# Nanobody mutants against a Segatella RelE/ParE family toxin

A lone tryptophan, set in a strand near the N-terminus, marked the binding site on the target, a type II toxin-antitoxin system RelE/ParE family toxin from Segatella. Glutamates shared its strand, and neighbouring helices added hydrophobic, polar and charged side chains. All structures and binding effects described here were predicted computationally, and none is an experimental result.

Target sequence: MEIEWSLLASRQLNDVLDFVATEYGSITARKVFDKFDANVNSLLRNPNRGILDSDLSDSQFTVRHLQLFPNVLYYVVKGDSIIISAVMHYKQSPQTVYKTVMQSLERYR

Starting nanobody: QLQLVESGGGLVQAGGSMRLSCAASRNIIIYEMGWHRQAPGKQRELVAKIDFLGTDYADSVKGRFTISRDNTKNTVYLQMNSLKVEDTAVYYCAAYLNSKNRTYWGQGTQVTVSS

Computed backbone of the complex, before any changes:
């Protein structure tokens, strides 16, 4: 079982880290990165620990998320891969989350 | 699995320039990427690295070598200028992510600097 970061989720995390580095400095940005990385790594031992998102799920994908305040990390399990699909601010509208996660997952269908 | 493939090595005269490329099989945006080299009879050494905080270089190559990345092509580059005979080595691309507790390595590419 291995972790795969989608292109979208990678860009979203990078944007979060750029913001944190600008507002709070490089040391804080490193800590934020380490928090994401550790939580994602925990999925290797417990892939279903995330909260189920039934409204984002379908017959092909069961979508779950981790709460990494102020961000939410969305993921799916596909075969032997855990695919990190999106990293979005908790205040994003459900419609924006749906559209974004579905677009991110399209290349994995 | 992240796969790395180096290219661009070869023979070059001292004072010349060469650019190495490292193509990744997946996006590398969140990885620390680096170039290492190993000369005959010596230990592998870090040459340059790049992550979201910036770049860092070995003292022996500062001002002559530049690491860069193109995340749209999943590619890392090493621009080598003002090459010296002592730069002769096999150059390896590396990718590191702490949560993987693993370094991914390419196969290496030979750089030979002739006087």
């Amino acid at each position: 079982m291995e972790i795969e970061w989608s292109l979208l989720a990678s860009r979203q995390l990078n944007d979060v880290l750029d913001f944190v580095a600008t507002e709070y400095g490089s040391i804080t940005a490193r800590k934020v990165f380490d928090k994401f990385d550790a939580n994602v790594n925990s999925l290797l031992r417990n892939p279903n620990r995330g909260i189920l998102d039934s409204d984002l799920s379908d017959s092909q994908f069961t979508v779950r998320h981790l709460q990494l305040f102020p961000n939410v990390l969305y993921y799916v399990v596909k075969g032997d891969s855990i695919i990190i699909s999106a990293v979005m601010h908790y205040k994003q509208s459900p419609q924006t989350v749906y559209k974004t996660v579905m677009q991110s997952l399209e290349r994995y269908r | 699995q992240l796969q790395l493939v180096e290219s661009g090595g070869g023979l070059v005269q001292a004072g010349g320039s060469m650019r190495l490329s490292c193509a990744a099989s997946r996006n590398i945006i969140i990885y620390e990427m680096g170039w290492h080299r190993q000369a005959p009879g010596k230990q592998r050494e870090l040459v340059a690295k790049i992550d979201f905080l910036g770049t860092d270089y070995a003292d022996s190559v500062k001002g002559r070598f530049t690491i860069s990345r193109d995340n749209t092509k999943n590619t890392v580059y090493l621009q080598m200028n003002s090459l010296k005979v002592e730069d002769t080595a096999v150059y390896y691309c590396a990718a590191y992510l702490n949560s993987k507790n693993r370094t991914y390595w390419g196969q290496g590419t030979q750089v030979t600097v002739s006087s």

Residues were numbered sequentially along each chain. In the starting model, the binder's Q1 hydrogen-bonded to target E2, and its CDR1 followed the strand into the first helix: R26 formed salt bridges with target E2 and E4, while N27 hydrogen-bonded to target S10 and the backbone of W5. Binder D51 in CDR2 paired with target R30, and CDR3 reached target D37.

## CDR2 and CDR3 against the helices

F to M at position 52, in CDR2, was predicted to impair binding relative to the starting design. The phenylalanine had rested against target L17, A29, R30 and F33, whereas the mutant could not be placed reliably. Methionine is also hydrophobic, but its flexible chain probably filled this space less well than a rigid ring.

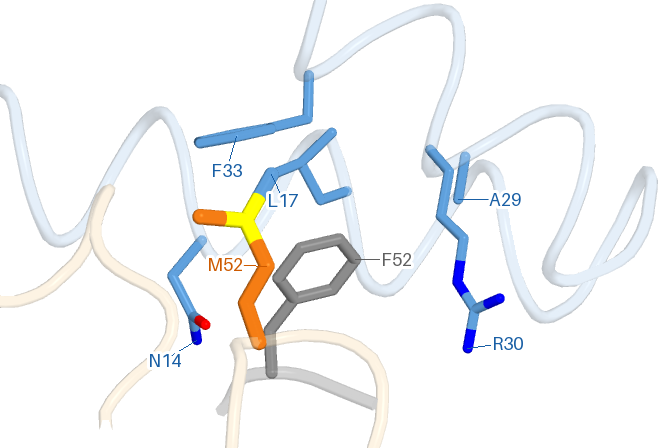
F to M at position 52, with the old side chain in gray, the new one in orange and target N14, L17, A29, R30 and F33 in blue. Each close-up shows one of several predicted models, with close polar atoms joined by dashes; the text goes by what most predictions agree on, which may be fewer bonds.

In CDR3, L to D at position 97 was also predicted to impair binding. Leucine had only grazed target F33 and D37, and aspartate left no dependable model of the complex. A carboxylate would plausibly be unwelcome between an aromatic ring and another acid.

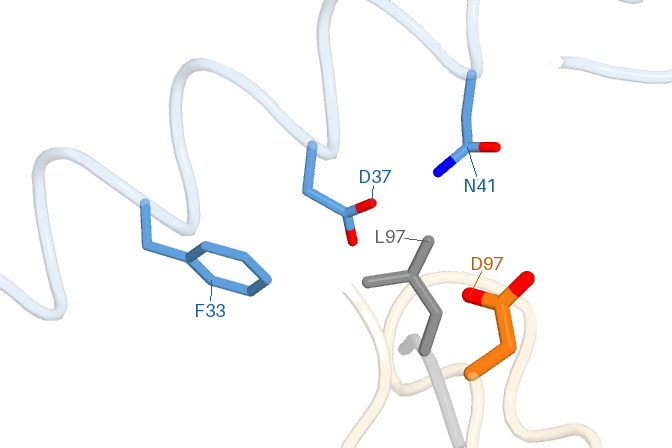
L to D at position 97, beside target F33, D37 and N41.

G to S at position 54, in CDR2, impaired predicted binding. The glycine had made no lasting contact with the target, so contacts did not explain why the mutant's placement became uncertain. The loop may have needed glycine's backbone freedom.

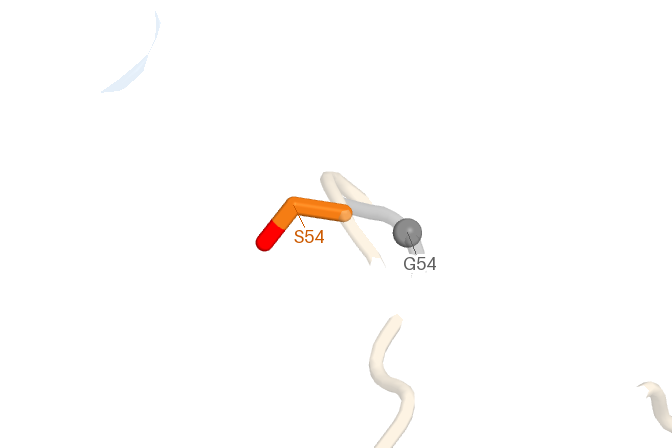
G to S at position 54, with no target residue near enough to be drawn.

For L to W at position 97, the prediction was impaired binding. Leucine's light touch on target F33 and D37 gave way to an unresolved binding mode. Tryptophan offered more hydrophobic surface, but may have been too bulky to use it.

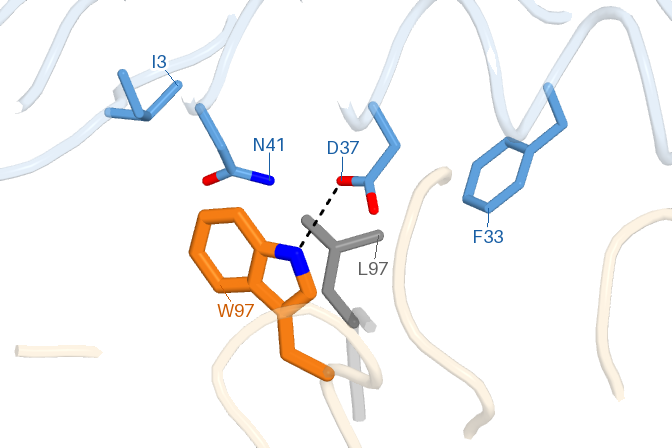
L to W at position 97, with target I3, F33, D37 and N41.

## The surface around target W5, S10 and D37

I to T at position 30, in CDR1, was predicted to impair binding. Isoleucine had lain against target W5, and the threonine mutant found no well-defined position. A smaller side chain bearing a hydroxyl was probably a poorer partner for the indole ring.

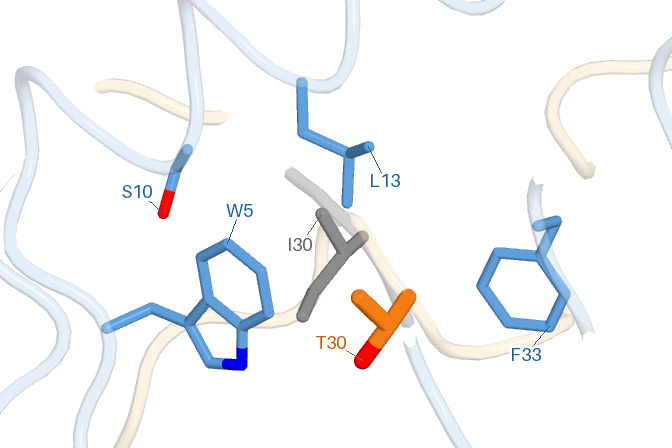
I to T at position 30, near target W5, S10, L13 and F33.

The CDR3 mutation S to R at position 99 likewise impaired computed binding. Serine had fitted closely against target D37, hydrogen-bonding through both backbone and side chain. Although arginine can pair with aspartate, no convincing complex emerged, which suggested that its length disturbed this close approach.

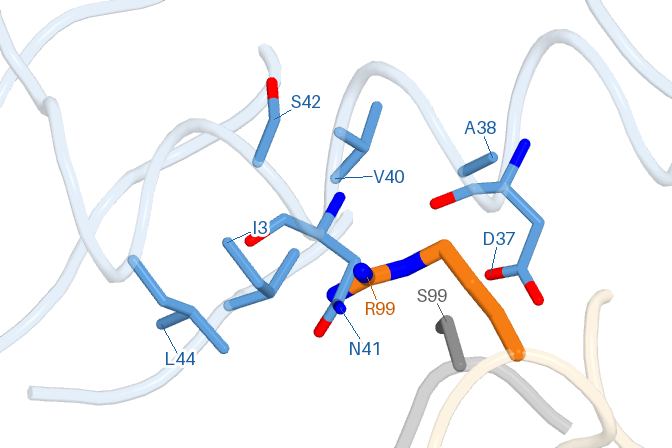
S to R at position 99, laid onto the earlier design's pose, with target residues including D37, V40 and N41.

L to Y at position 97 was predicted to impair binding. Where leucine had brushed target F33 and D37, tyrosine's contacts could not be assigned with confidence. As with tryptophan, a large ring seemed ill suited to the space.

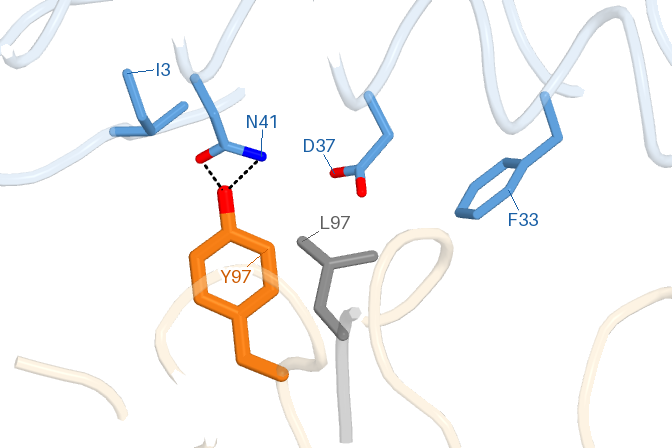
L to Y at position 97, with target I3, F33, D37 and N41.

With I to L at position 29, in CDR1, modelled binding was impaired. Isoleucine had leaned on target S10 and N14 in the first helix, but its isomer yielded no reliable arrangement. Since the two are equal in size, the branch near isoleucine's backbone probably mattered. The starting sequence remained the best design so far.

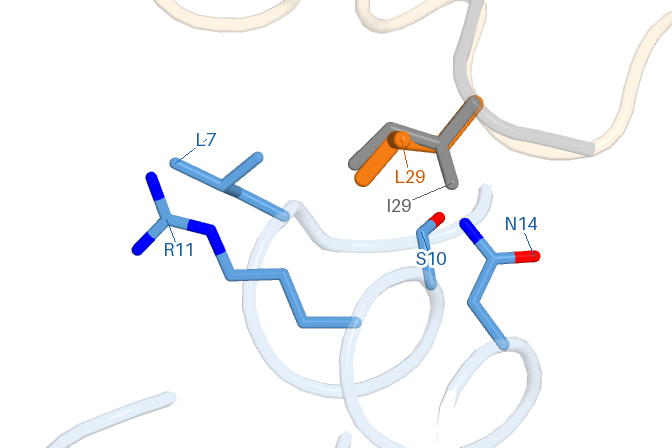
I to L at position 29, beside target L7, S10, R11 and N14.

## CDR3 between the strand and target N41

K to R at position 100 was predicted to improve binding greatly, and this mutant became the best design so far. Lysine had held no steady contact, while arginine just reached target E2 and I3. Its guanidinium group keeps the positive charge and offers more hydrogen-bond donors, which might suit the acidic strand, but such faint contacts did not account for the size of the gain.

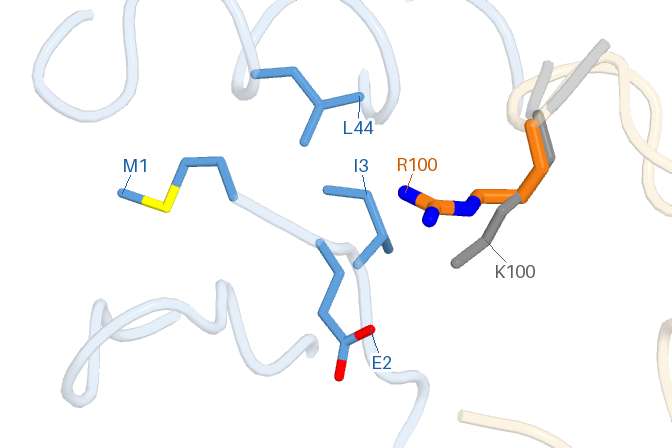
K to R at position 100, with target M1, E2, I3 and L44.

Added to that design, N to G at position 98 was predicted to improve binding further. Asparagine had skimmed target D37, and glycine only skimmed F33 and D37. The clearer changes lay nearby, where binder R100 settled against target N41 and binder N101 gained a hydrogen bond to the same residue. Glycine's flexibility may have let the loop sit closer to the helix. The best design so far now carried both R100 and G98.

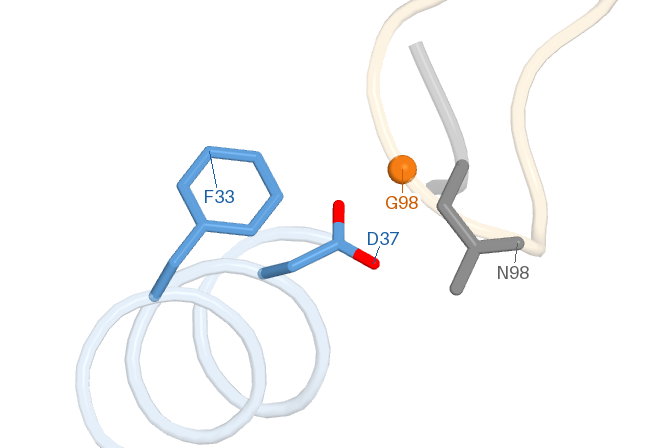
N to G at position 98, beside target F33 and D37.

## The helical patch around target R30 and F33

On this background, F to I at position 52 was predicted to impair binding severely. Phenylalanine had spanned target L17, A29, R30 and F33, but isoleucine kept only L17, and binder R100 came away from target N41. New contacts, from binder L53 to target A29 and a salt bridge from binder R102 to target E2, did not compensate. The shorter side chain apparently could not bridge the two helices.

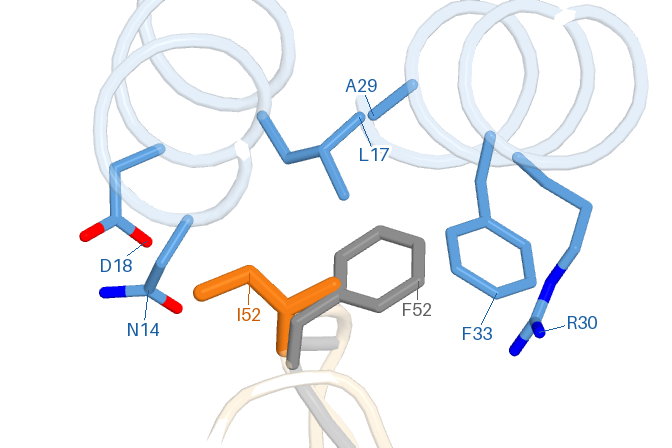
F to I at position 52, with target residues including L17, A29, R30 and F33.

L to R at position 97 strongly impaired predicted binding. In the best design so far, leucine was packed against target F33, whereas the arginine mutant had no trustworthy placement. Nearby target D37 might have offered a charge partner, but a compact nonpolar side chain seemed to matter more.

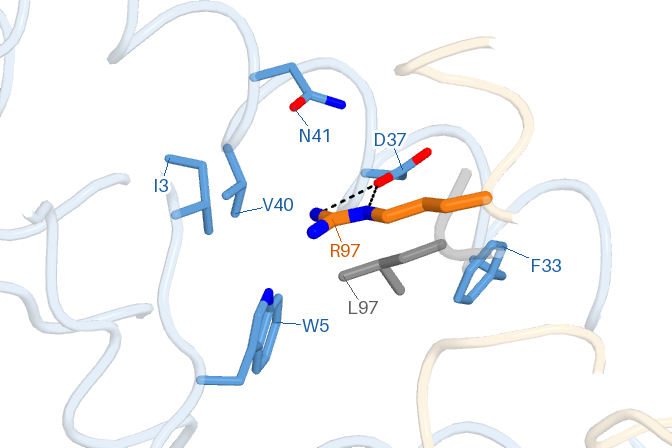
L to R at position 97, with target residues including W5, F33 and D37.

In CDR2, L to D at position 53 was predicted to impair binding sharply. Leucine had covered target S26 and R30, and with aspartate the complex became uncertain. Target R30 already had an acidic partner in binder D51, so the mutation probably traded useful packing for crowded negative charge.

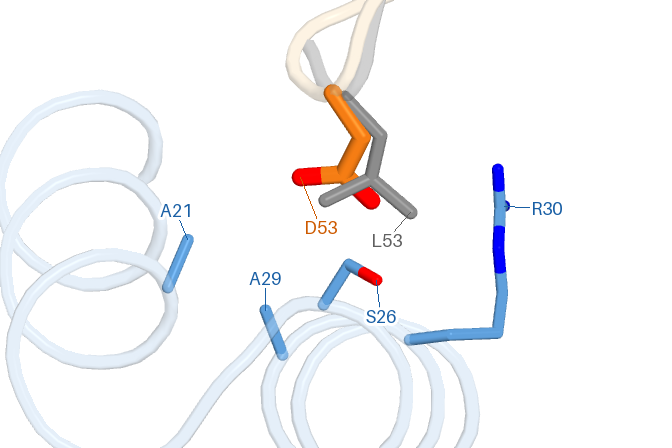
L to D at position 53, laid onto the earlier design's pose, with target A21, S26, A29 and R30.

L to Y at position 97, now made alongside G98 and R100, was predicted to impair binding by a wide margin. Tyrosine exchanged leucine's packing on target F33 for packing and a hydrogen bond with target W5. Binder N101 lost its hydrogen bond to target N41, and binder R100 moved away from the like charge of target R45. The ring may have won its new contacts by displacing the rest of the loop.

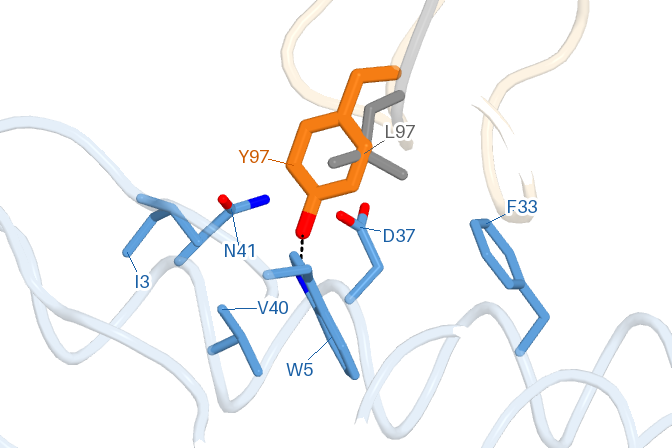
L to Y at position 97, with target residues including W5, F33 and N41.

## The CDR3 edge of the interface

A charge reversal, R to E at position 100, was predicted to impair binding. Arginine had lain against target N41, close to the positive R45, whereas glutamate turned to target I3. Binder G98 gained a backbone hydrogen bond to target N41, and binder S99 gained a hydrogen bond to target D37 and packing on V40. However, binder R26 lost its salt bridge to target E4, and binder N101 its bond to target N41. Removing an apparent repulsion thus seemed to cost more than it returned.

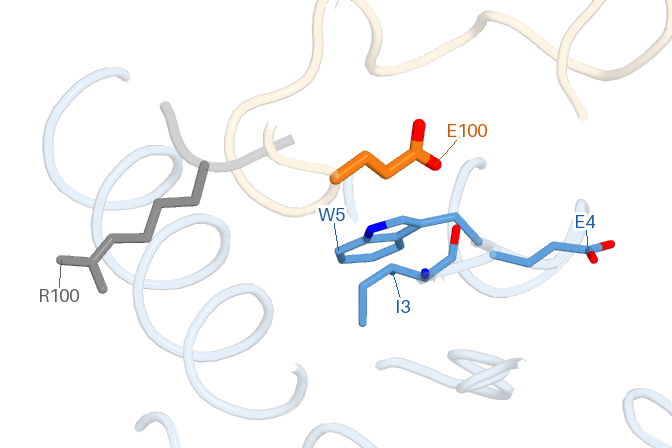
R to E at position 100, with the old binder laid onto the new pose beside target I3, E4 and W5.

Y to K at position 104, in CDR3, also impaired modelled binding. Tyrosine had made only glancing contact with target E2, and lysine formed no stable contact despite its complementary charge. The hydrogen bond from binder N101 to target N41 disappeared, hinting that tyrosine helped to support the loop.

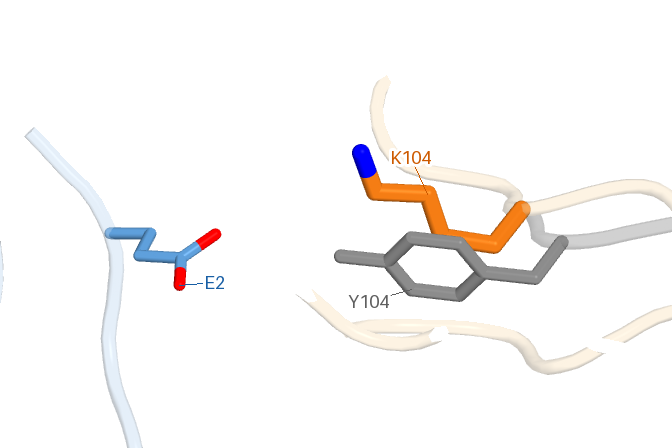
Y to K at position 104, near target E2.

## The hydrophobic surface from target W5 to L17

I to W at position 30 was predicted to impair binding heavily. In the best design so far, isoleucine nestled among target W5, S10 and L13, but the tryptophan mutant could not be positioned with confidence. Together with the threonine result, this pointed to a site suited to a medium-sized hydrophobic residue.

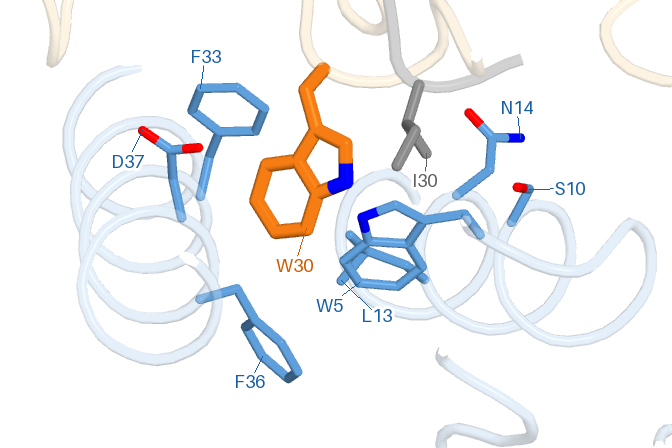
I to W at position 30, with target residues including W5, S10, L13 and F33.

For F to L at position 52, binding was predicted to be greatly impaired. The ring's contacts with target L17, A29, R30 and F33 gave way to a poorly defined complex. As with methionine and isoleucine, hydrophobicity alone appeared insufficient without the ring's breadth.

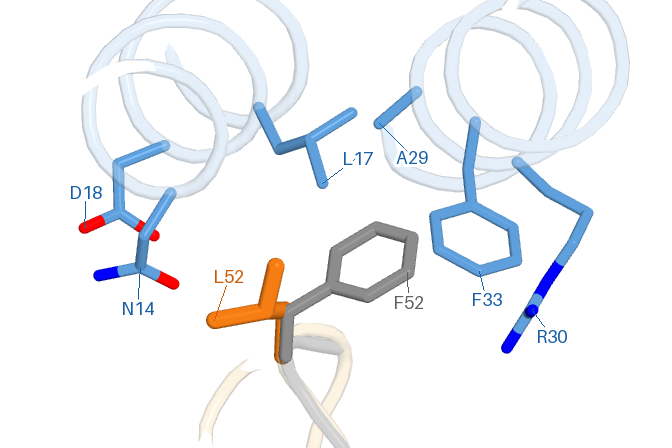
F to L at position 52, laid onto the earlier design's pose, with target residues including L17, A29, R30 and F33.

## The interface as a whole

The best design overall combined K to R at position 100 with N to G at position 98. It was predicted to bind far better than the starting nanobody, and its interface was modelled with moderate confidence.

Final nanobody: QLQLVESGGGLVQAGGSMRLSCAASRNIIIYEMGWHRQAPGKQRELVAKIDFLGTDYADSVKGRFTISRDNTKNTVYLQMNSLKVEDTAVYYCAAYLGSRNRTYWGQGTQVTVSS

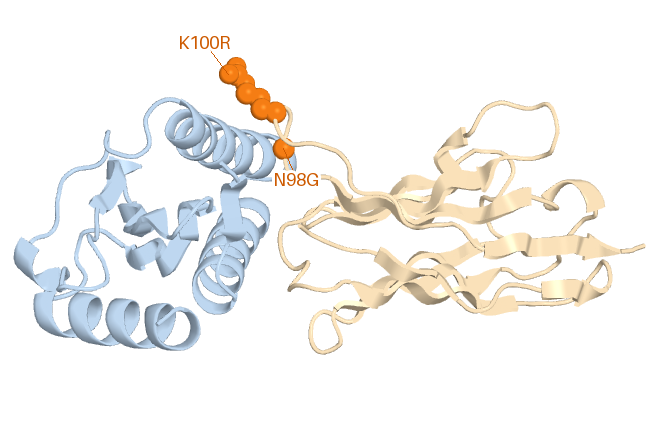
The whole final complex, with the target in pale blue, the binder in pale orange and the mutated positions 98 and 100 as orange spheres.

The predictions favored a closely fitted hydrophobic centre on the binder: phenylalanine at 52 across the target's helices, isoleucine at 30 against target W5, isoleucine at 29 on the first helix, and leucines at 53 and 97 against target R30 and F33, respectively. Polar contacts from binder Q1, R26, N27, D51 and N101 surrounded this centre, although those positions were not varied. Glycine was preferred at binder positions 54 and 98, serine at 99 beside target D37, and arginine at 100 beside target N41.

The same predictions argued against non-aromatic replacements at binder position 52, large rings at 30 or 97, a small polar residue at 30, and charge at 53, 97 or 99, even where an opposite charge lay nearby on the target.